Fitting a helical minibinder to an exonuclease domain

An exposed hydrophobic patch with arginines around its rim poses a chemical problem: a binder has to cover the greasy surface while accommodating charged and polar groups that are already comfortable in water. Here that site belongs to an exonuclease domain-containing protein from Euteleostomi, and the binder is a 71-residue minibinder.

The target sequence: VLGSRRLVVAIDCEMVGTGPKGHRSELARCSILNYHGDVVYDKYILPVHPVMDYRTRWSGIRKRDLKRATPFLEARGEILDVLRGKVVIGHALCNDFLALGFVPPGGLIRDTSSRLFKEMCGFHNRRLVSLKSLSLNLLNRRIQDGKGGHCSVEDAQATLDLYKLVEEQWEQIMASRSKDGLPF

The starting binder: DERKEEFIAVIRYIFEQMGKEKYLDSFEKIIKNGSDEVYEMIEERIHELIEKNGGLDDESLEAMLKAAKKQ

The predicted pose of the binder on its target:
């Protein structure tokens, strides 16, 4: 009998700059994929504070994308409903969680920027490894190649596929840490 | 107030990921016991540090605690 298996989602967010000189990062797009790579959430989100820098070169966000966007608090509620009770996969998720003002339980987080992920994939150097680099090296896939900025659906798909490369090992480690009360 | 508790959960995660757990007790106390103005200053500064550096350093955290006590 197979053990109980939690549902898994991959999340990616794009941010814009708000506040003085555009230095604060606020959520402006969120995409969530299920385990099969289906898009289950993909919305532009209206930040709480006025946008000072759309960061379009990286975010892909333009002013017109936000004209009819879902207000942040409403979108946050929708996003949290999608994430509830699921394993959440992403890259550099501290940024996403800070922007959302929410963090899942530690045992449900799978961050492809983590030391654990890099060790499982044989990346032992001390430099931060970008999602673009991981995708090229481990998936033979070029992402974020256009001048129109990042696409959160494309990025979430890449992150999900990276997770799948080590899924069995990762889940075994997390289950062992949960049973033994060890930090995740 | 629920927003403060949610923010505390977020910074606990971030501080743990970045090896800054020793500051958590101080930040939790100041956020819970301080004014809304103190909360907003801390929240804004954390966002700024993560955006600019992708991380937190001891000097910045200590300066933030000192500034929060002066308000």
């Amino acid at each position: 009998v197979l053990g109980s298996r939690r549902l898994v989602v991959a999340i990616d967010c794009e941010m814009v700059g708000t506040g003085p000189k555009g230095h604060r990062s606020e959520l402006a797009r969120c995409s969530i994929l299920n385990y099969h790579g289906d898009v289950v959430y993909d919305k532009y989100i209206l930040p709480v504070h006025p946008v000072m820098d759309y960061r379009t070169r990286w975010s892909g966000i333009r002013k017109r994308d936000l004209k009819r966007a879902t207000p942040f608090l409403e979108a946050r509620g929708e996003i949290l409903d999608v994430l509830r009770g699921k394993v959440v996969i992403g890259h550099a998720l501290c940024n996403d969680f800070l922007a959302l003002g929410f963090v899942p339980p530690g045992g449900l987080i799978r961050d492809t920027s983590s030391r654990l992920f890099k060790e499982m994939c044989g990346f032992h150097n001390r430099r931060l490894v970008s999602l673009k680099s991981l995708s090229l090296n481990l998936l033979n896939r070029r992402i974020q190649d256009g001048k129109g900025g990042h696409c959160s659906v494309e990025d979430a798909q890449a992150t999900l596929d990276l997770y799948k490369l080590v899924e069995e090992q990762w889940e075994q480690i997390m289950a062992s840490r949960s049973k033994d009360g060890l930090p995740f | 107030d629920e927003r403060k508790e949610e923010f505390i959960a977020v910074i606990r995660y971030i501080f743990e990921q970045m090896g800054k757990e020793k500051y958590l007790d101080s930040f939790e106390k100041i956020i819970k016991n301080g004014s809304d103005e103190v909360y907003e200053m801390i929240e804004e500064r954390i966002h700024e540090l993560i955006e600019k550096n992708g991380g937190l350093d001891d000097e910045s955290l200590e300066a933030m605690l000192k500034a929060a006590k002066k308000q």

The binder's helix 1 lies across target C94, F97, L98 and their neighbors, while helix 3 reaches from L98 toward H23, R24, S25 and R55. All structures here are computed, so every effect on binding is a prediction, not a measurement. Each variant is compared with the baseline, the best design so far, and substitutions always refer to the binder.

1. What is the expected affinity change for H47L with I50R? A large decrease. In helix 3, H47 hydrogen-bonds to target R24, and both original residues rest against target L98. The variant has no reliable modeled pose. Losing a polar partner and putting charge beside a leucine are both plausible causes.

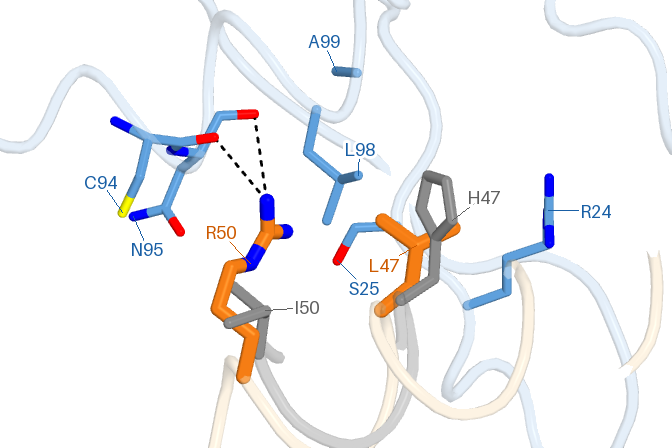
I50R and H47L near target R24, S25 and L98, with old side chains gray, new ones orange and target residues blue. Here and below, any dashes link polar atoms that lie close in one sampled model; some don't hold up in repeat predictions, and the text doesn't count them.

2. Should we expect E48Q with E51Q to boost binding? No, expect no change. On helix 3, position 48 only grazes target H23 either way. Q51 keeps the hydrogen bond to target S25 but gives up the salt bridge to R55, which suggests that this ion pair is dispensable. The baseline stays.

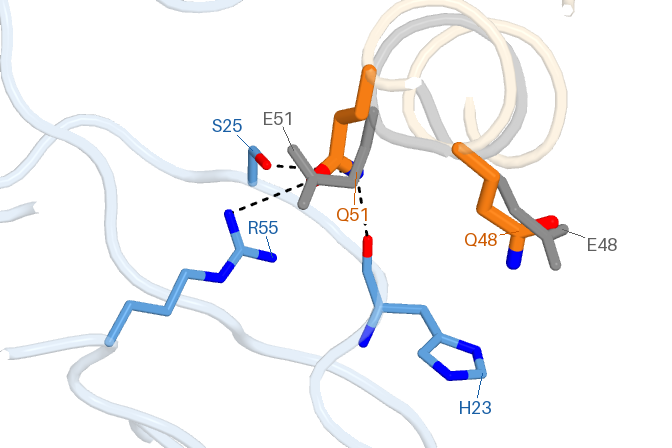
E51Q and E48Q with target H23, S25 and R55.

3. Do F7G, A9D, V10W and E51K together compromise recognition of the target? Yes, severely, according to the prediction. No dependable pose emerges. V10 in helix 1 normally nestles against target L98, G101 and F102, where tryptophan may be too large. But glycine can also weaken the helix, D9 brings charge near target V103, and K51 reverses the charge facing R55.

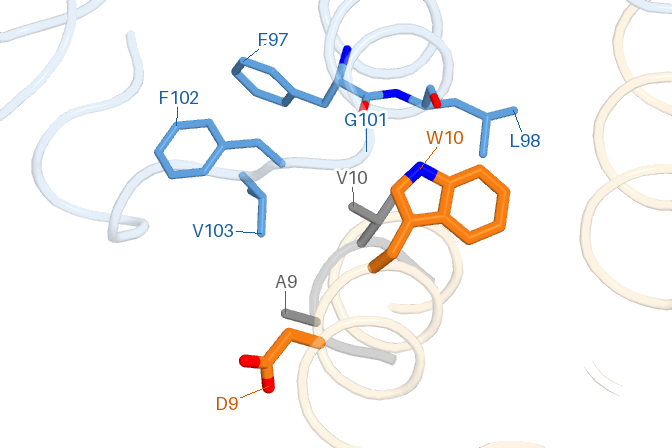
V10W and A9D, laid onto the earlier design's pose, with target F97, L98 and G101 to V103.

4. How is affinity expected to change with V10M and H47F? It falls sharply, again without a credible pose. Methionine replaces a compact side chain on the hydrophobic patch, and phenylalanine cannot make the histidine's hydrogen bond to target R24. Either could be responsible.

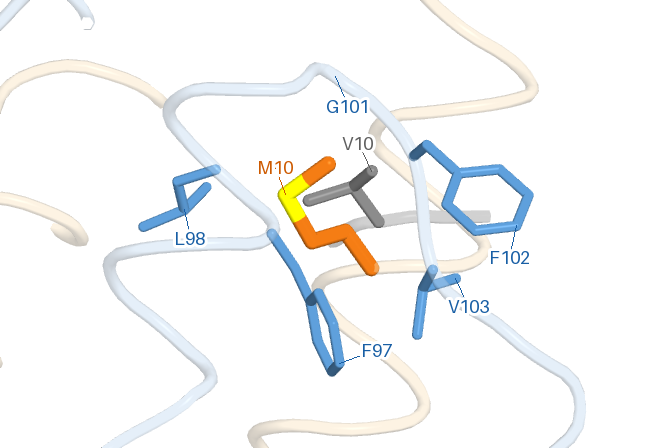
V10M with target F97, L98, G101, F102 and V103.

5. Should we expect E44I with E48D to strengthen binding? Yes, a boost is likely. E44 in helix 3 only skims target P20 and R24, whereas I44 settles against H23 and R24, and D48 makes no lasting contact. Even charged residues offer nonpolar surface, and covering it may explain the gain, although I44 is not tested alone. Both substitutions enter the baseline.

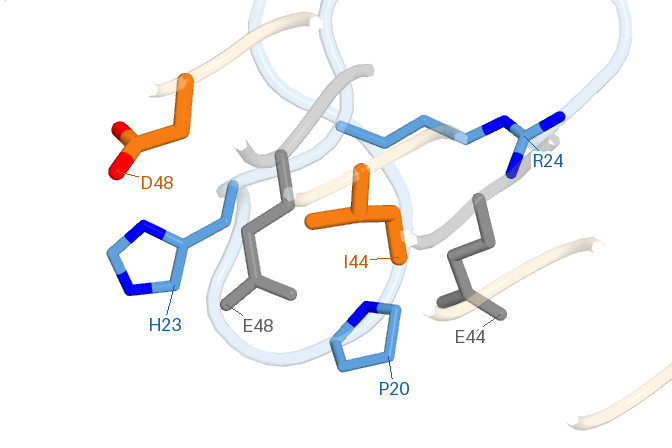
E44I and E48D with target P20, H23 and R24.

6. Does H47Q with E51R compromise recognition? No, predicted recognition improves. Q47 keeps the histidine's contacts with target S25 and L98 and adds a hydrogen bond to the S25 backbone. R51 still bonds to S25, lies along target R55 despite their like charges, and gains a backbone hydrogen bond to N95. These new bonds may outweigh the lost salt bridge, and both substitutions carry forward.

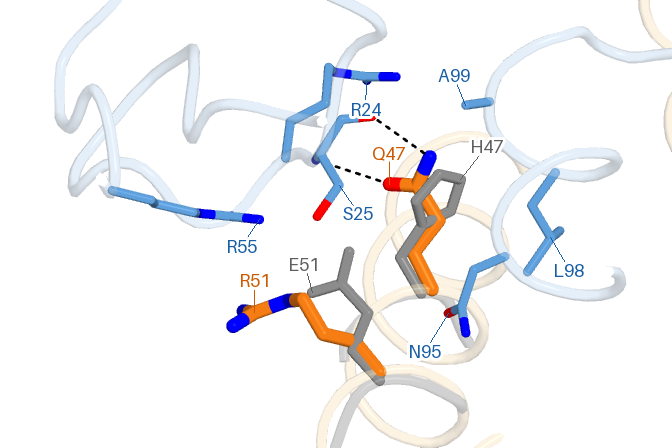
E51R and H47Q with target S25, R55, N95 and L98.

7. What affinity change is expected from I14V with Q47V? A decrease. V14 in helix 1 still reaches target C94 and L98, with a smaller side chain. V47 retains L98 but loses S25, including the backbone hydrogen bond. That loss is a plausible cause, though thinner packing at 14 could contribute.

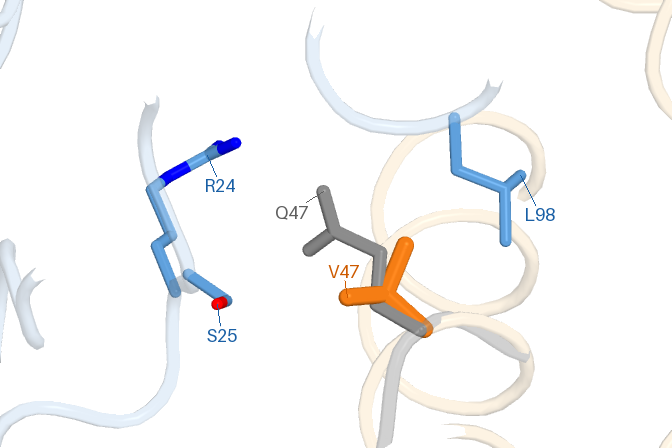
Q47V with target R24, S25 and L98.

8. Are E37R and E43L likely to boost binding? No, expect much the same. Both lie in helix 3, and position 37 stays clear of the target. L43 trades a salt bridge to target R24 for glancing contact with R24 and L98. That bridge seems expendable, perhaps because binder E40 also pairs with R24. Neither substitution is kept.

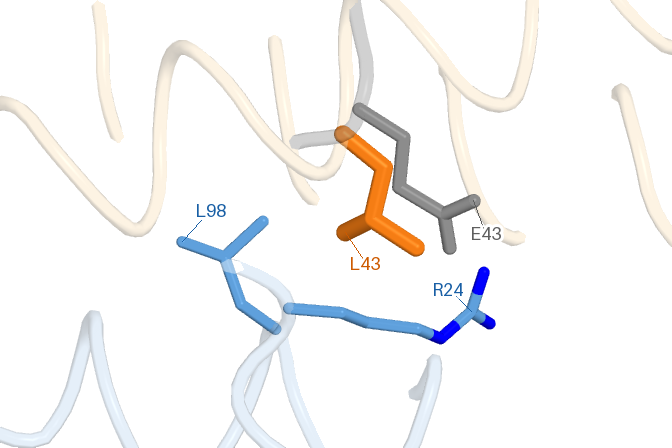
E43L with target R24 and L98.

9. Do R3Y, Y13H, E40A and I44A compromise recognition? Yes, the predicted loss is large. Y13 in helix 1 spans target C94, F97, V103 and I109, but the smaller histidine reaches only V103. The alanines give up the R24 salt bridge and the contact with H23 and R24. Y3 removes a like charge near R24, but any relief seems swamped by these combined losses.

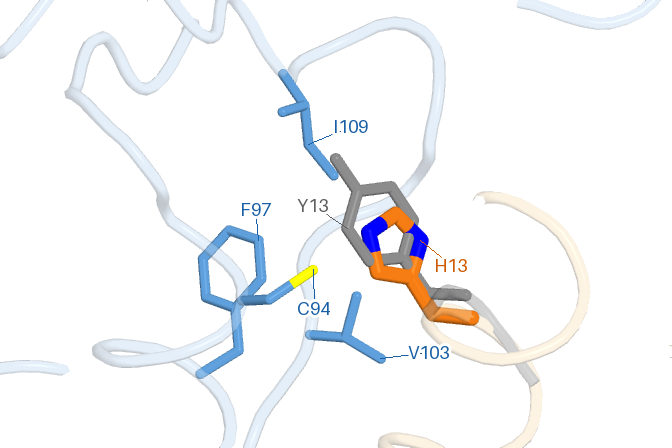
Y13H with target C94, F97, V103 and I109.

10. What is the expected affinity change for V10I with E40D? None to speak of. I10 covers the same target residues as valine, from F97 to V103, and D40 preserves the salt bridge to R24. These conservative swaps appear to fit, although binder E6 loses its bridge to target R76 and I50 leaves L98. The baseline stands.

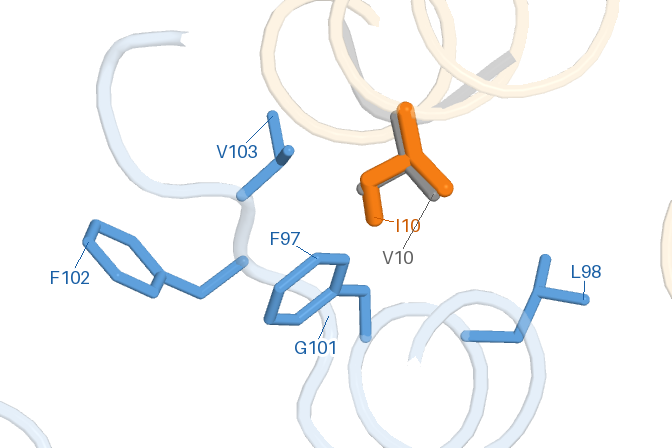
V10I with target F97, L98, G101, F102 and V103.

11. Should we expect tighter binding from R3Q with R51I? No, expect a decline. Q3 has no stable target contact, and I51 only brushes target S25 and N95, without arginine's hydrogen bonds. Both remove a positive charge near a target arginine, so easing repulsion is apparently not enough to offset what is lost.

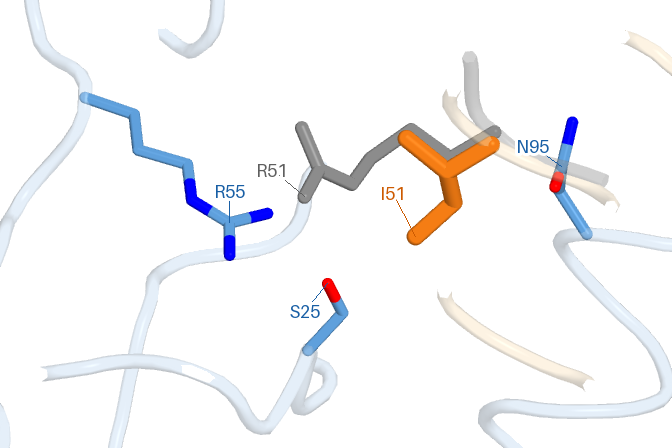
R51I with target S25, R55 and N95.

12. Does I44V with R51A compromise recognition? No, it is predicted to be essentially unaffected. V44 still sits against target H23 and R24. A51 loses S25 and R55 but keeps the backbone hydrogen bond to N95. The arginine side chain thus looks optional, and its absence alone is unlikely to explain the previous decline. The baseline is unchanged.

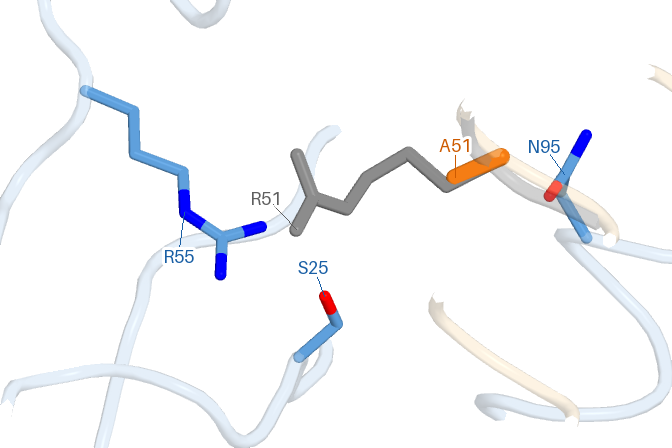
R51A with target S25, R55 and N95.

13. What should Q17E with Q47E do to predicted affinity? Lower it. Position 17 in helix 1 loses only a faint contact with target F184. E47 gains a salt bridge to R24 but loses the bond to the S25 backbone, and binder I44 slips off H23. Glutamate lacks glutamine's hydrogen-bond donor, and the new ion pair may be a poor substitute.

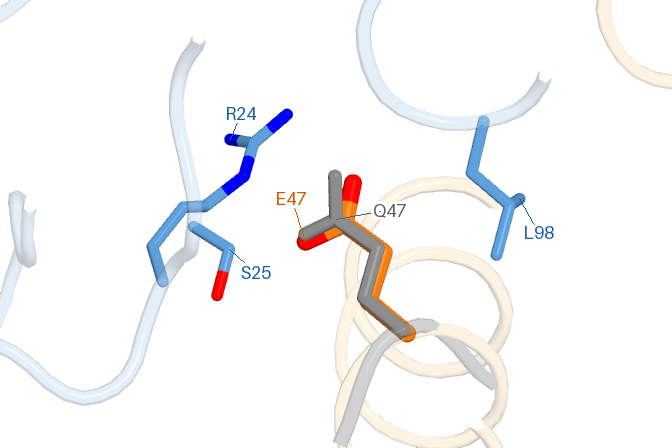
Q47E with target R24, S25 and L98.

14. Should we expect Y13K, I14Y, I46Q and R51E to boost binding? No, expect a steep decline, with no trustworthy pose. The original residues at 13, 14 and 46 cover hydrophobic surface around target C94 and L98. Added charge, bulk and polarity probably suit it badly, while E51 returns to the starting residue. No single substitution can be blamed.

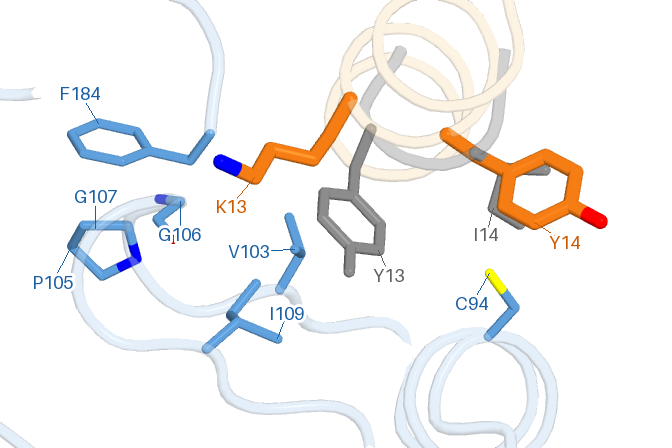
I14Y and Y13K, laid onto the earlier design's pose, with target C94, V103, I109 and F184.

15. Do E6W, A9G, R51F and G54K compromise recognition? No, the prediction hardly moves. W6 in helix 1 replaces the salt bridge to target R76 with packing against L73, R76 and G101. F51 exchanges hydrogen bonds for contact with M15, S25, N95 and L98. G9 and the loop residue K54 contribute little contact. New packing may balance the lost polar bonds, and the baseline stays.

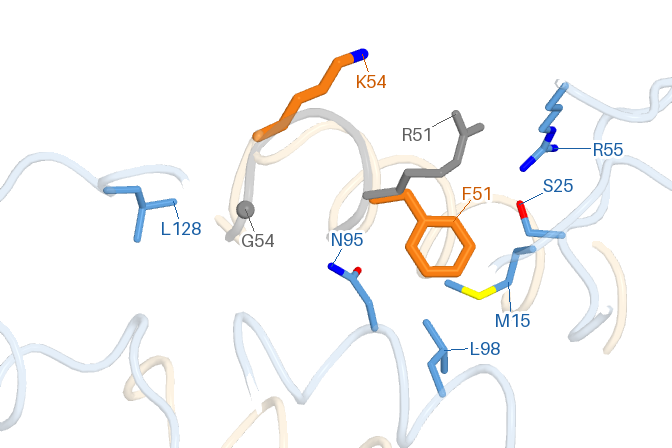
R51F and G54K with target M15, S25, N95, L98 and L128.

16. What is the expected affinity change for I14M with E43A? A large decrease. M14 still meets target C94 and L98, A43 loses the R24 salt bridge, and binder I46 and I50 come away from L98. Since the bridge was expendable with L43, methionine's shape or alanine's small size may matter more. The contacts do not explain so large a drop.

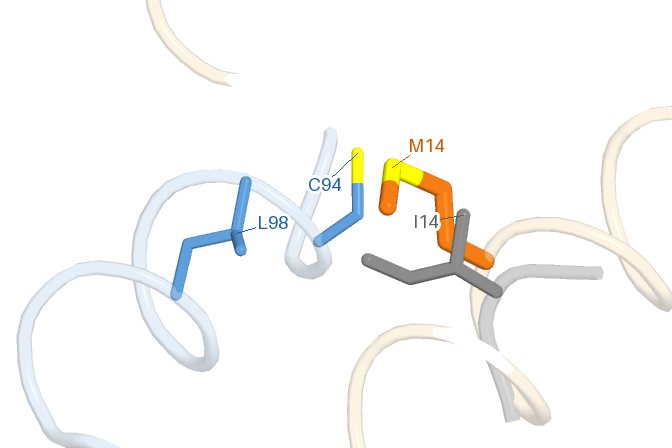
I14M with target C94 and L98.

17. Should we expect E6N, V10I, E40D and E43L to boost binding? Yes, a boost is likely. N6 drops the salt bridge to target R76, I10 and D40 preserve their contacts, and L43 exchanges its R24 bridge for firm contact with L98 as binder I46 and I50 leave that residue. Only E6N is new, but the others were neutral in different combinations, so it cannot take sole credit. All four are kept.

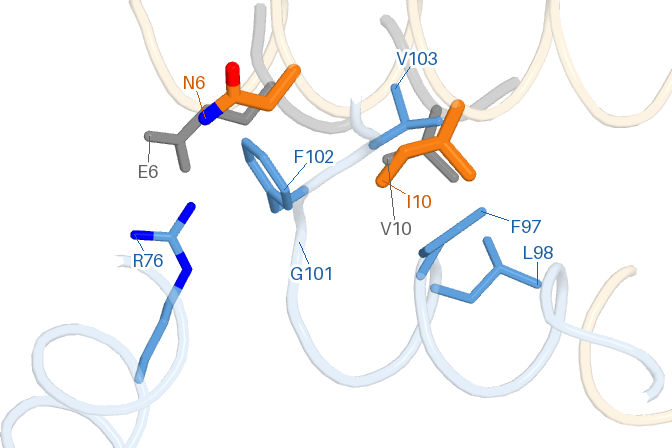
V10I and E6N with target R76, F97, L98 and G101 to V103.

This last variant is the best overall, with a confidently modeled interface and predicted binding far better than the start. It carries E6N, V10I, E40D, E43L, E44I, H47Q, E48D and E51R.

The final binder: DERKENFIAIIRYIFEQMGKEKYLDSFEKIIKNGSDEVYDMILIRIQDLIRKNGGLDDESLEAMLKAAKKQ

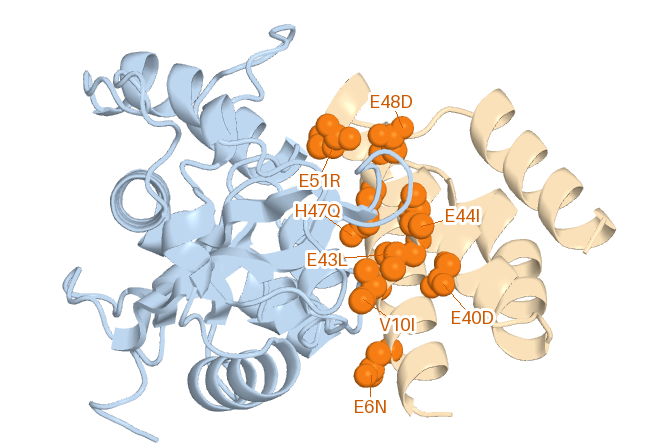
The final complex, with the target pale blue, the binder pale orange and side chains that differ from the start as orange spheres.

The predictions favor a closely fitted hydrophobic face over target C94, F97, L98 and V103. On the binder, that means valine or isoleucine at 10, tyrosine at 13 and isoleucine at 14, supported by F7, L43 and I50. At the rim, they favor an acid at 40 for target R24, a branched hydrophobe at 44 against H23 and R24, and glutamine at 47 for the S25 backbone. Position 51 is more permissive, and the starting salt bridges from 6, 43 and 51 all appear dispensable.

Most of these preferences are inferred from grouped substitutions. With that caution, the predictions argue against larger side chains than isoleucine at 10, reshaping 13 or 14, putting charge on the hydrophobic patch, and replacing Q47 with a hydrophobe or an acid.